Minibinder variants against a Bacillota Immunity 22 family protein

The starting design was an 87-residue minibinder that laid its first helix across an acidic surface of the target, an Immunity 22 family protein from Bacillota, with its second helix adding contacts alongside. All structures and binding outcomes here were computed rather than measured, and experiments might show something different.

Target sequence: MEKQGWVSVWLGNINDEDSIGEYVDLTYDEDGESVPSQFFIDFKIDVDETDEDTIEKEVYKNSSSDIATLLDGCSYEEIVIPKIQKSINLKKSYNAVILIYNFQYQNEISSTGAFDFITATNYE

Starting binder sequence: SQESLLSKARFKVQKARSLIKRIIRVMAEGGPDAPEEFRRGKRFFLSAHNDGLDILGKADPSEEAAMLREMLKVLLEKMEELDREMN

Predicted complex (target, then binder):
């Protein structure tokens, strides 16, 4: 659901920058309408509830189970990283991150093959 | 709308600011991957910075738009300083 001041976080494992782009990035049809990416389809996210300018993604060379390493450089990191570190213990290593700001993920799908939904938190 | 444009510009400024901090950490940590991680971080910074300016180019003049342009200017000056220190 669109929700100002919230960020939703997914972590996963994917090969490279091109692969995460293909998975996440929106495309547009001939009428200028957003076409959901496979990420949006997998997690049943309504594109109209999101703002593509506030979607962030990252892939790293090495995997990690450390929140601060994975979210390094994310928007509002000085608020987001400590909040997630205090509430989440990762049980596996990831090399990829997807964030949607101003969106609170509320669907029941917590994992698809490559990515896991981790948490949503307030950054304002 | 003008408020929507300013909201997006604010977000790009925050991303650019976070990337500067990440680049500083890359330089401080060092190691064999630091040159590549610096180049990656710089590329992402310039993308966020340029996106912010493009969005502001669509916005009407206002006190907030002027402030956001100034913040992007200061961040770019910091990026140029870090670039000189790395090279």
């Amino acid at each position: 659901m669109e929700k100002q001041g919230w960020v939703s976080v997914w972590l996963g494992n994917i090969n490279d920058e091109d692969s995460i782009g293909e998975y996440v990035d929106l495309t547009y049809d001939e009428d200028g309408e957003s076409v959901p990416s496979q990420f949006f389809i997998d997690f049943k996210i309504d594109v109209d509830e999101t703002d593509e300018d506030t979607i962030e993604k990252e892939v790293y060379k090495n995997s990690s189970s450390d929140i601060a390493t994975l979210l390094d450089g994310c928007s509002y990191e000085e608020i987001v990283i400590p909040k997630i570190q205090k509430s989440i213990n990762l049980k596996k290593s990831y090399n990829a991150v997807i964030l949607i700001y101003n969106f609170q993920y509320q669907n029941e799908i917590s994992s698809t093959g490559a990515f896991d939904f981790i948490t949503a938190t307030n950054y304002e | 709308s003008q408020e929507s444009l300013l909201s997006k510009a604010r977000f790009k400024v925050q991303k650019a600011r976070s990337l500067i901090k990440r680049i500083i950490r890359v330089m401080a940590e060092g190691g064999p991957d630091a040159p590549e991680e610096f180049r990656r971080g710089k590329r992402f910074f310039l993308s966020a910075h340029n996106d912010g300016l493009d969005i502001l180019g669509k916005a009407d003049p206002s006190e907030e738009a002027a402030m956001l342009r100034e913040m992007l200017k200061v961040l770019l000056e910091k990026m140029e300083e870090l670039d000189r220190e790395m090279n």

On binder helix 1, Lys8, Lys15, Arg17, Lys21, Arg22 and Arg25 formed salt bridges with target carboxylates, while Phe11, Gln14 and Ser18 lay against the target loop running from Asp72 to Tyr76. Helix 2 contributed Asp33, Arg40, Arg43 and Phe44. Each round made one binder mutation in the reference, meaning the best design so far, and compared the two.

Round 1 made p.Arg22Leu in helix 1, where the arginine had paired with target Glu58 and rested against target Asp72 and Gly73. Once leucine was in place, the binder was predicted to bind far more loosely. No reliable pose emerged, but losing a positive charge between acidic residues was a likely cause.

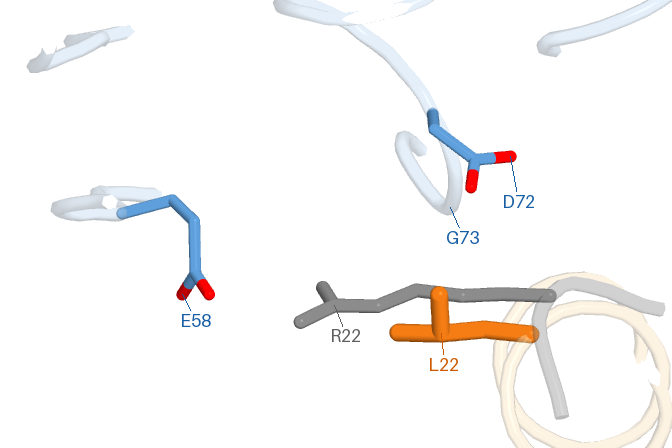
Close-up of p.Arg22Leu with target Glu58, Asp72 and Gly73, showing the old side chain in gray, the new one in orange and target residues in blue. These views use one predicted model apiece and draw its polar contacts as dashes; some don't hold up in repeat predictions, and the text doesn't count them.

Round 2 tried p.Arg22Tyr, replacing the same partner of target Glu58 with an aromatic ring. As far as predicted binding went, this was highly detrimental. The binder could not be placed with confidence, suggesting that a polar hydroxyl was no substitute for the charge.

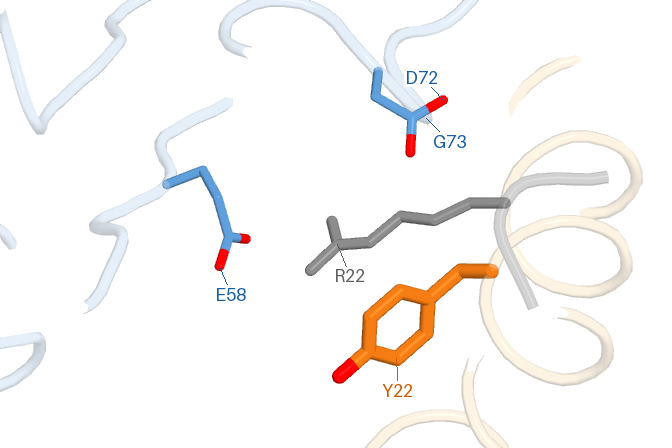
Binder p.Arg22Tyr with target Glu58, Asp72 and Gly73.

Round 3 introduced p.Lys15Arg in helix 1. The lysine had formed a salt bridge with target Glu56 and a hydrogen bond to the backbone of target Gly73. The prediction was that arginine strengthened binding, and the variant became the reference. The contacts were unchanged and did not explain the gain, though the broader guanidinium group may have bridged these partners with better geometry.

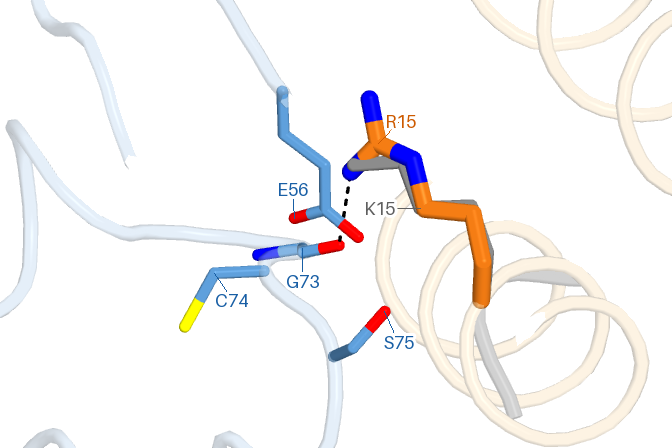
Binder p.Lys15Arg with target Glu56, Gly73, Cys74 and Ser75.

Round 4 made p.Lys12Arg at a helix 1 position that touched target Asp53 and hydrogen-bonded to its backbone. If the binder acquired this mutation, the complex was expected to be less stable. Arginine kept both interactions, while binder Phe11 shifted from target Glu56 toward Tyr76 and Tyr123, and binder Arg22 left target Gly73. These mixed changes offered no clear explanation.

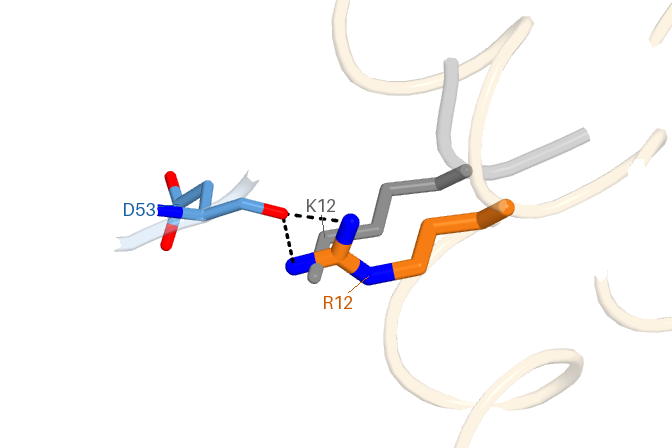
Binder p.Lys12Arg beside target Asp53.

Round 5 tested p.Ser18Val in helix 1. The serine had sat against target Gly73 and hydrogen-bonded to the backbone of target Cys74. With valine, the modelled complex seemed far more loosely bound, and its arrangement was uncertain. Valine lacks a hydroxyl and was probably too bulky so close to the loop.

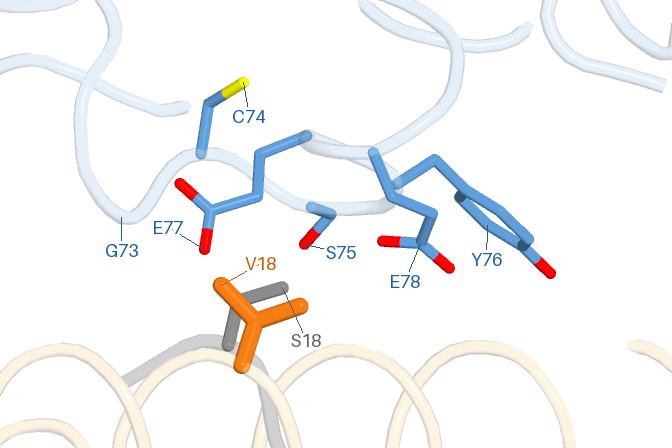
Binder p.Ser18Val with target residues Gly73 through Glu78.

Round 6 made p.Lys8Ile early in helix 1, where the reference's lysine touched target Asp51 without a salt bridge. The variant gave a predicted affinity gain and became the reference. Isoleucine lay against target Asp53, and binder Arg22 gained a hydrogen bond to the backbone of target Asp72. A compact nonpolar group may have served better than a flexible, unpaired charge.

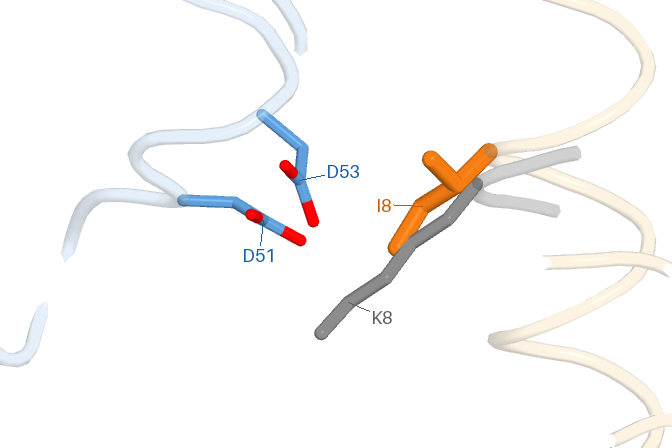
Binder p.Lys8Ile with target Asp51 and Asp53.

Round 7 introduced p.Phe11Lys in helix 1, whose ring had nestled among target Thr54, Glu56, Ser75 and Tyr101. Once it carried this lysine, the binder was predicted to hold the target much more loosely. No dependable pose was obtained. Partly burying a charge was probably costly, even on an acidic target.

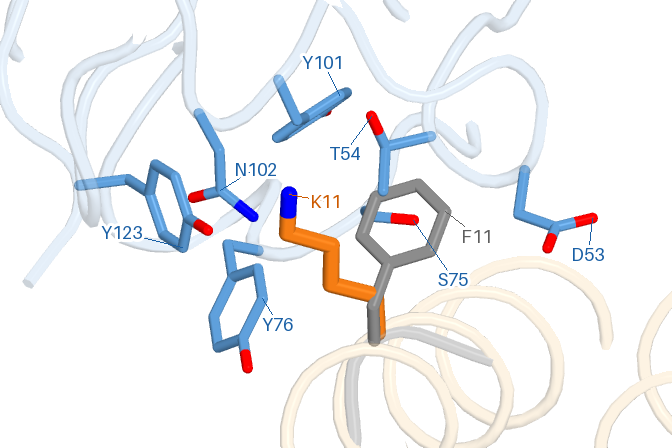
Binder p.Phe11Lys laid onto the earlier design's pose, with target residues including Thr54, Ser75, Tyr101 and Tyr123.

Round 8 moved to helix 2 with p.Asp33Arg, at an aspartate that had paired with target Lys61. For computed binding, the mutation was detrimental. Arginine still touched that lysine, so repulsion between like charges had probably replaced the attraction.

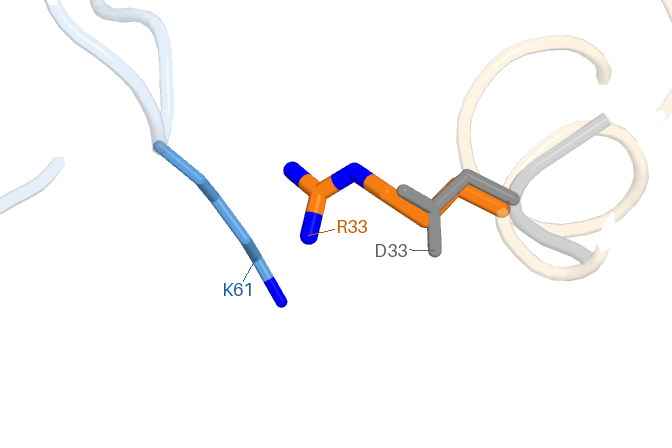
Binder p.Asp33Arg beside target Lys61.

Round 9 made p.Arg25His late in helix 1, where arginine had bridged target Asp72 and Glu77. The expectation from the model was that histidine weakened binding. It only grazed target Asp72, and binder Arg22 lost its hydrogen bond to that residue's backbone. A shorter, mostly neutral side chain presumably could not sustain the ion pairs.

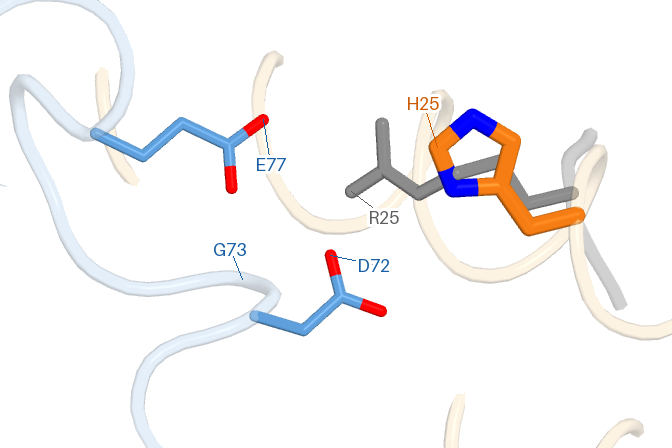
Binder p.Arg25His with target Asp72, Gly73 and Glu77.

Round 10 tried p.Arg22Lys. In the reference, the arginine paired with target Glu58, touched target Asp72 and Gly73, and bonded to the Asp72 backbone. Given lysine instead, the complex was predicted to be about as stable as before, and the reference stayed. Lysine preserved these contacts and added a hydrogen bond to target Tyr60, which suggested that a positive charge on a long side chain was what mattered.

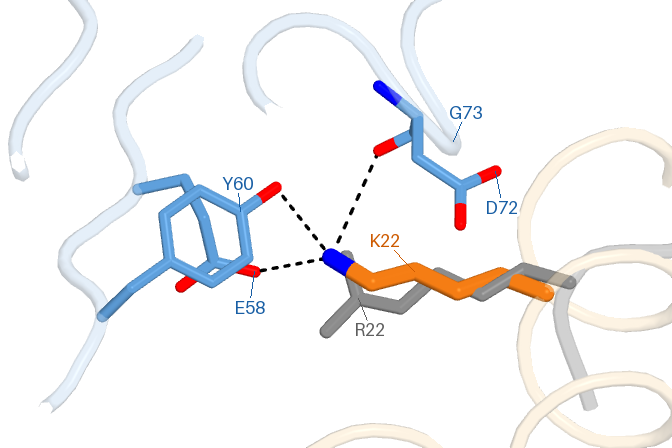
Binder p.Arg22Lys with target Glu58, Tyr60, Asp72 and Gly73.

Round 11 made p.Gln14Arg at a helix 1 glutamine that lay against target Tyr76. With arginine, the computed complex seemed more loosely bound. The new side chain kept that contact and paired with target Glu78, but binder Lys21 lost its own bridge to Glu78. The added charge apparently competed for a partner already in use.

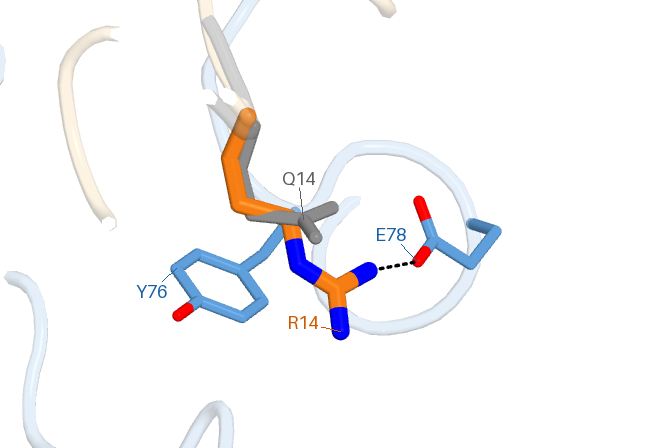
Binder p.Gln14Arg with target Tyr76 and Glu78.

Round 12 repeated p.Lys12Arg, now alongside binder Ile8, with the lysine still touching target Asp53 and bonding to its backbone. Predicted affinity was roughly at parity, and the reference was retained. Arginine kept the hydrogen bond and formed a salt bridge with Asp53, while binder Phe11 again left target Glu56. The bridge, absent in round 4, may have offset a cost of that shift.

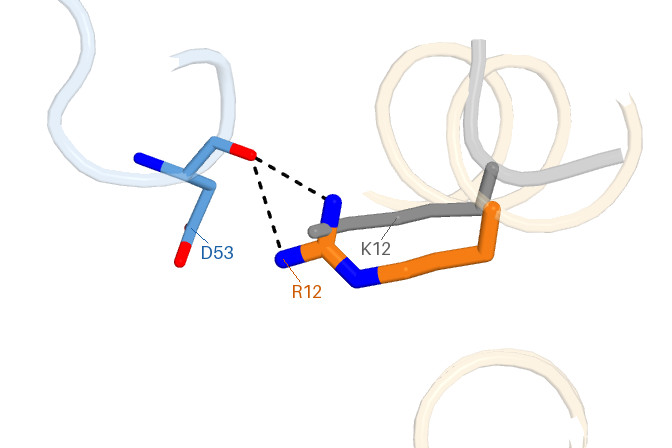
Binder p.Lys12Arg next to target Asp53.

Round 13 revisited p.Arg22Tyr, now that the arginine held the backbone of target Asp72 as well as the side chain of target Glu58. Once tyrosine was substituted, predicted binding was again far looser, with no trustworthy pose. The mutations accepted since round 2 had apparently not eased the need for a positive charge.

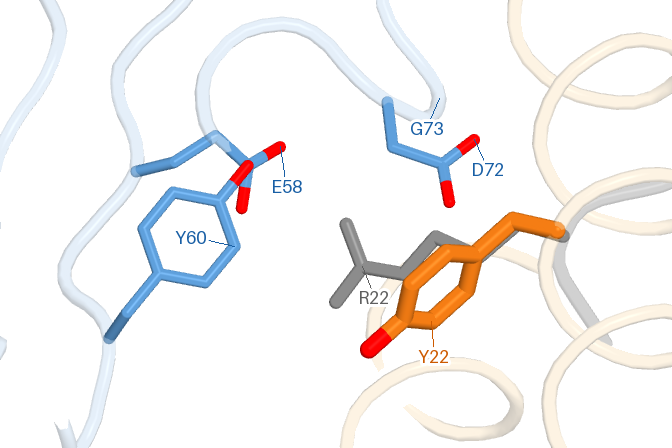
Binder p.Arg22Tyr with target Glu58, Tyr60, Asp72 and Gly73.

Round 14 tested p.Gln14Trp at the glutamine next to target Tyr76. In terms of predicted binding, it was strongly detrimental. Tryptophan still touched the tyrosine, and binder Arg22 lost its bond to the backbone of target Asp72. That hardly explained so large a loss, although the bulky ring may have disturbed the seating of the helix.

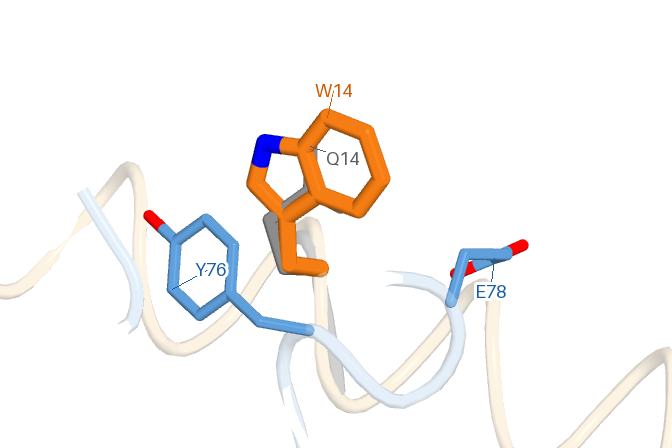
Binder p.Gln14Trp with target Tyr76 and Glu78.

Round 15 made p.Phe11Ile, replacing the ring that contacted target Thr54, Glu56, Ser75 and Tyr101. The prediction was that isoleucine greatly strengthened binding, and this variant became the reference. Ile11 fitted against target Tyr101 and Tyr123, and made a backbone hydrogen bond with target Ser75. Binder Ser7 gained a hydrogen bond to target Asn102, binder Gln14 reached target Ser75, and binder Ile8 moved from target Asp53 to Asp51. The smaller hydrophobic side chain probably let this end of the helix settle better, outweighing the contacts lost by binder Arg22 and Arg25 with target Gly73 and Glu77, respectively.

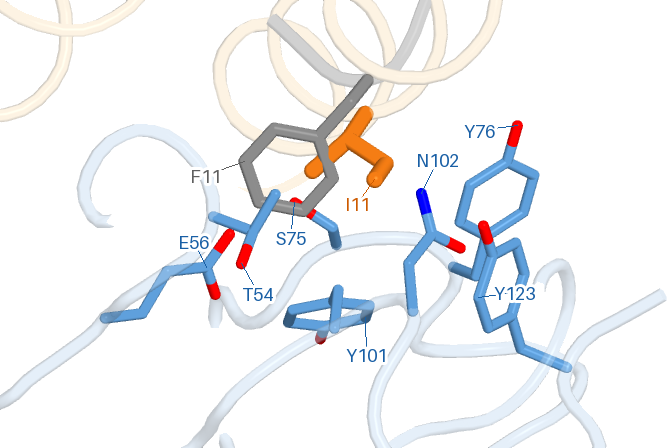
Binder p.Phe11Ile with target residues including Ser75, Tyr101, Asn102 and Tyr123.

Round 16 introduced p.Arg40Tyr in helix 2, where arginine had paired with target Glu58 and bonded to the backbone of target Val59. Assuming tyrosine at this position, the modelled complex was about as stable as before, so the reference stood. Tyrosine kept the hydrogen bond and leaned on Glu58, while binder Lys21 gained a bridge to target Glu77. Together these may have made up for the lost ion pair.

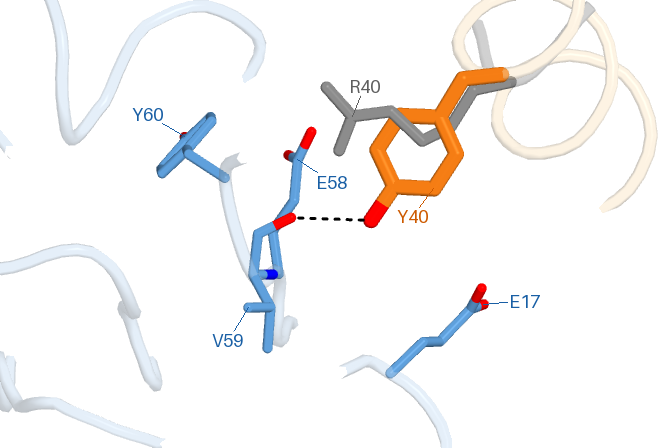
Binder p.Arg40Tyr with target Glu17, Glu58, Val59 and Tyr60.

Round 17 made p.Arg17Lys at a helix 1 arginine paired with target Glu78. With lysine, the predicted complex seemed about as tightly bound, and the reference was unchanged. Lysine made no consistent contact with the target, so the original bridge probably contributed little.

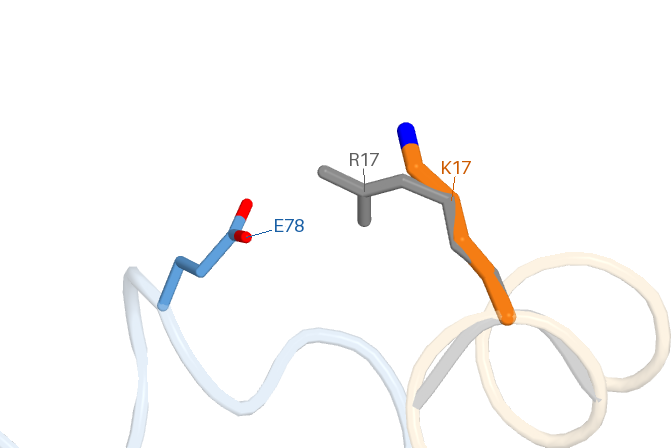
Binder p.Arg17Lys beside target Glu78.

The best design overall came from round 15 and carried p.Lys8Ile, p.Phe11Ile and p.Lys15Arg. It had a confidently modelled interface and was predicted to bind far better than the start.

Final binder sequence: SQESLLSIARIKVQRARSLIKRIIRVMAEGGPDAPEEFRRGKRFFLSAHNDGLDILGKADPSEEAAMLREMLKVLLEKMEELDREMN

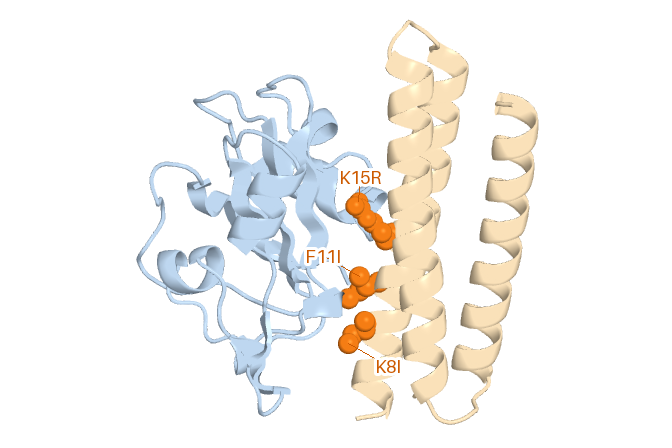
The whole final complex, with the target in pale blue, the binder in pale orange and side chains that differ from the start as orange spheres.

The predictions favored a binder whose first helix was hydrophobic at its early contact positions and positively charged farther along. Isoleucine was preferred at binder position 8 and especially at 11, against target Tyr101 and Tyr123. The acidic surface was best served by arginine at binder position 15 for target Glu56, arginine or lysine at 22 for target Glu58, and arginine at 25 for target Asp72. Near the target loop, modest polar side chains did best, namely binder Gln14 and Ser18. On helix 2, binder Asp33 complemented target Lys61.

Binder positions 17 and 40 tolerated the substitutions tried, and arginine at 12 offered no predicted benefit. The changes to avoid in the binder were an uncharged residue at 22, lysine at 11, valine at 18, larger side chains at 14, histidine at 25 and a positive charge at 33.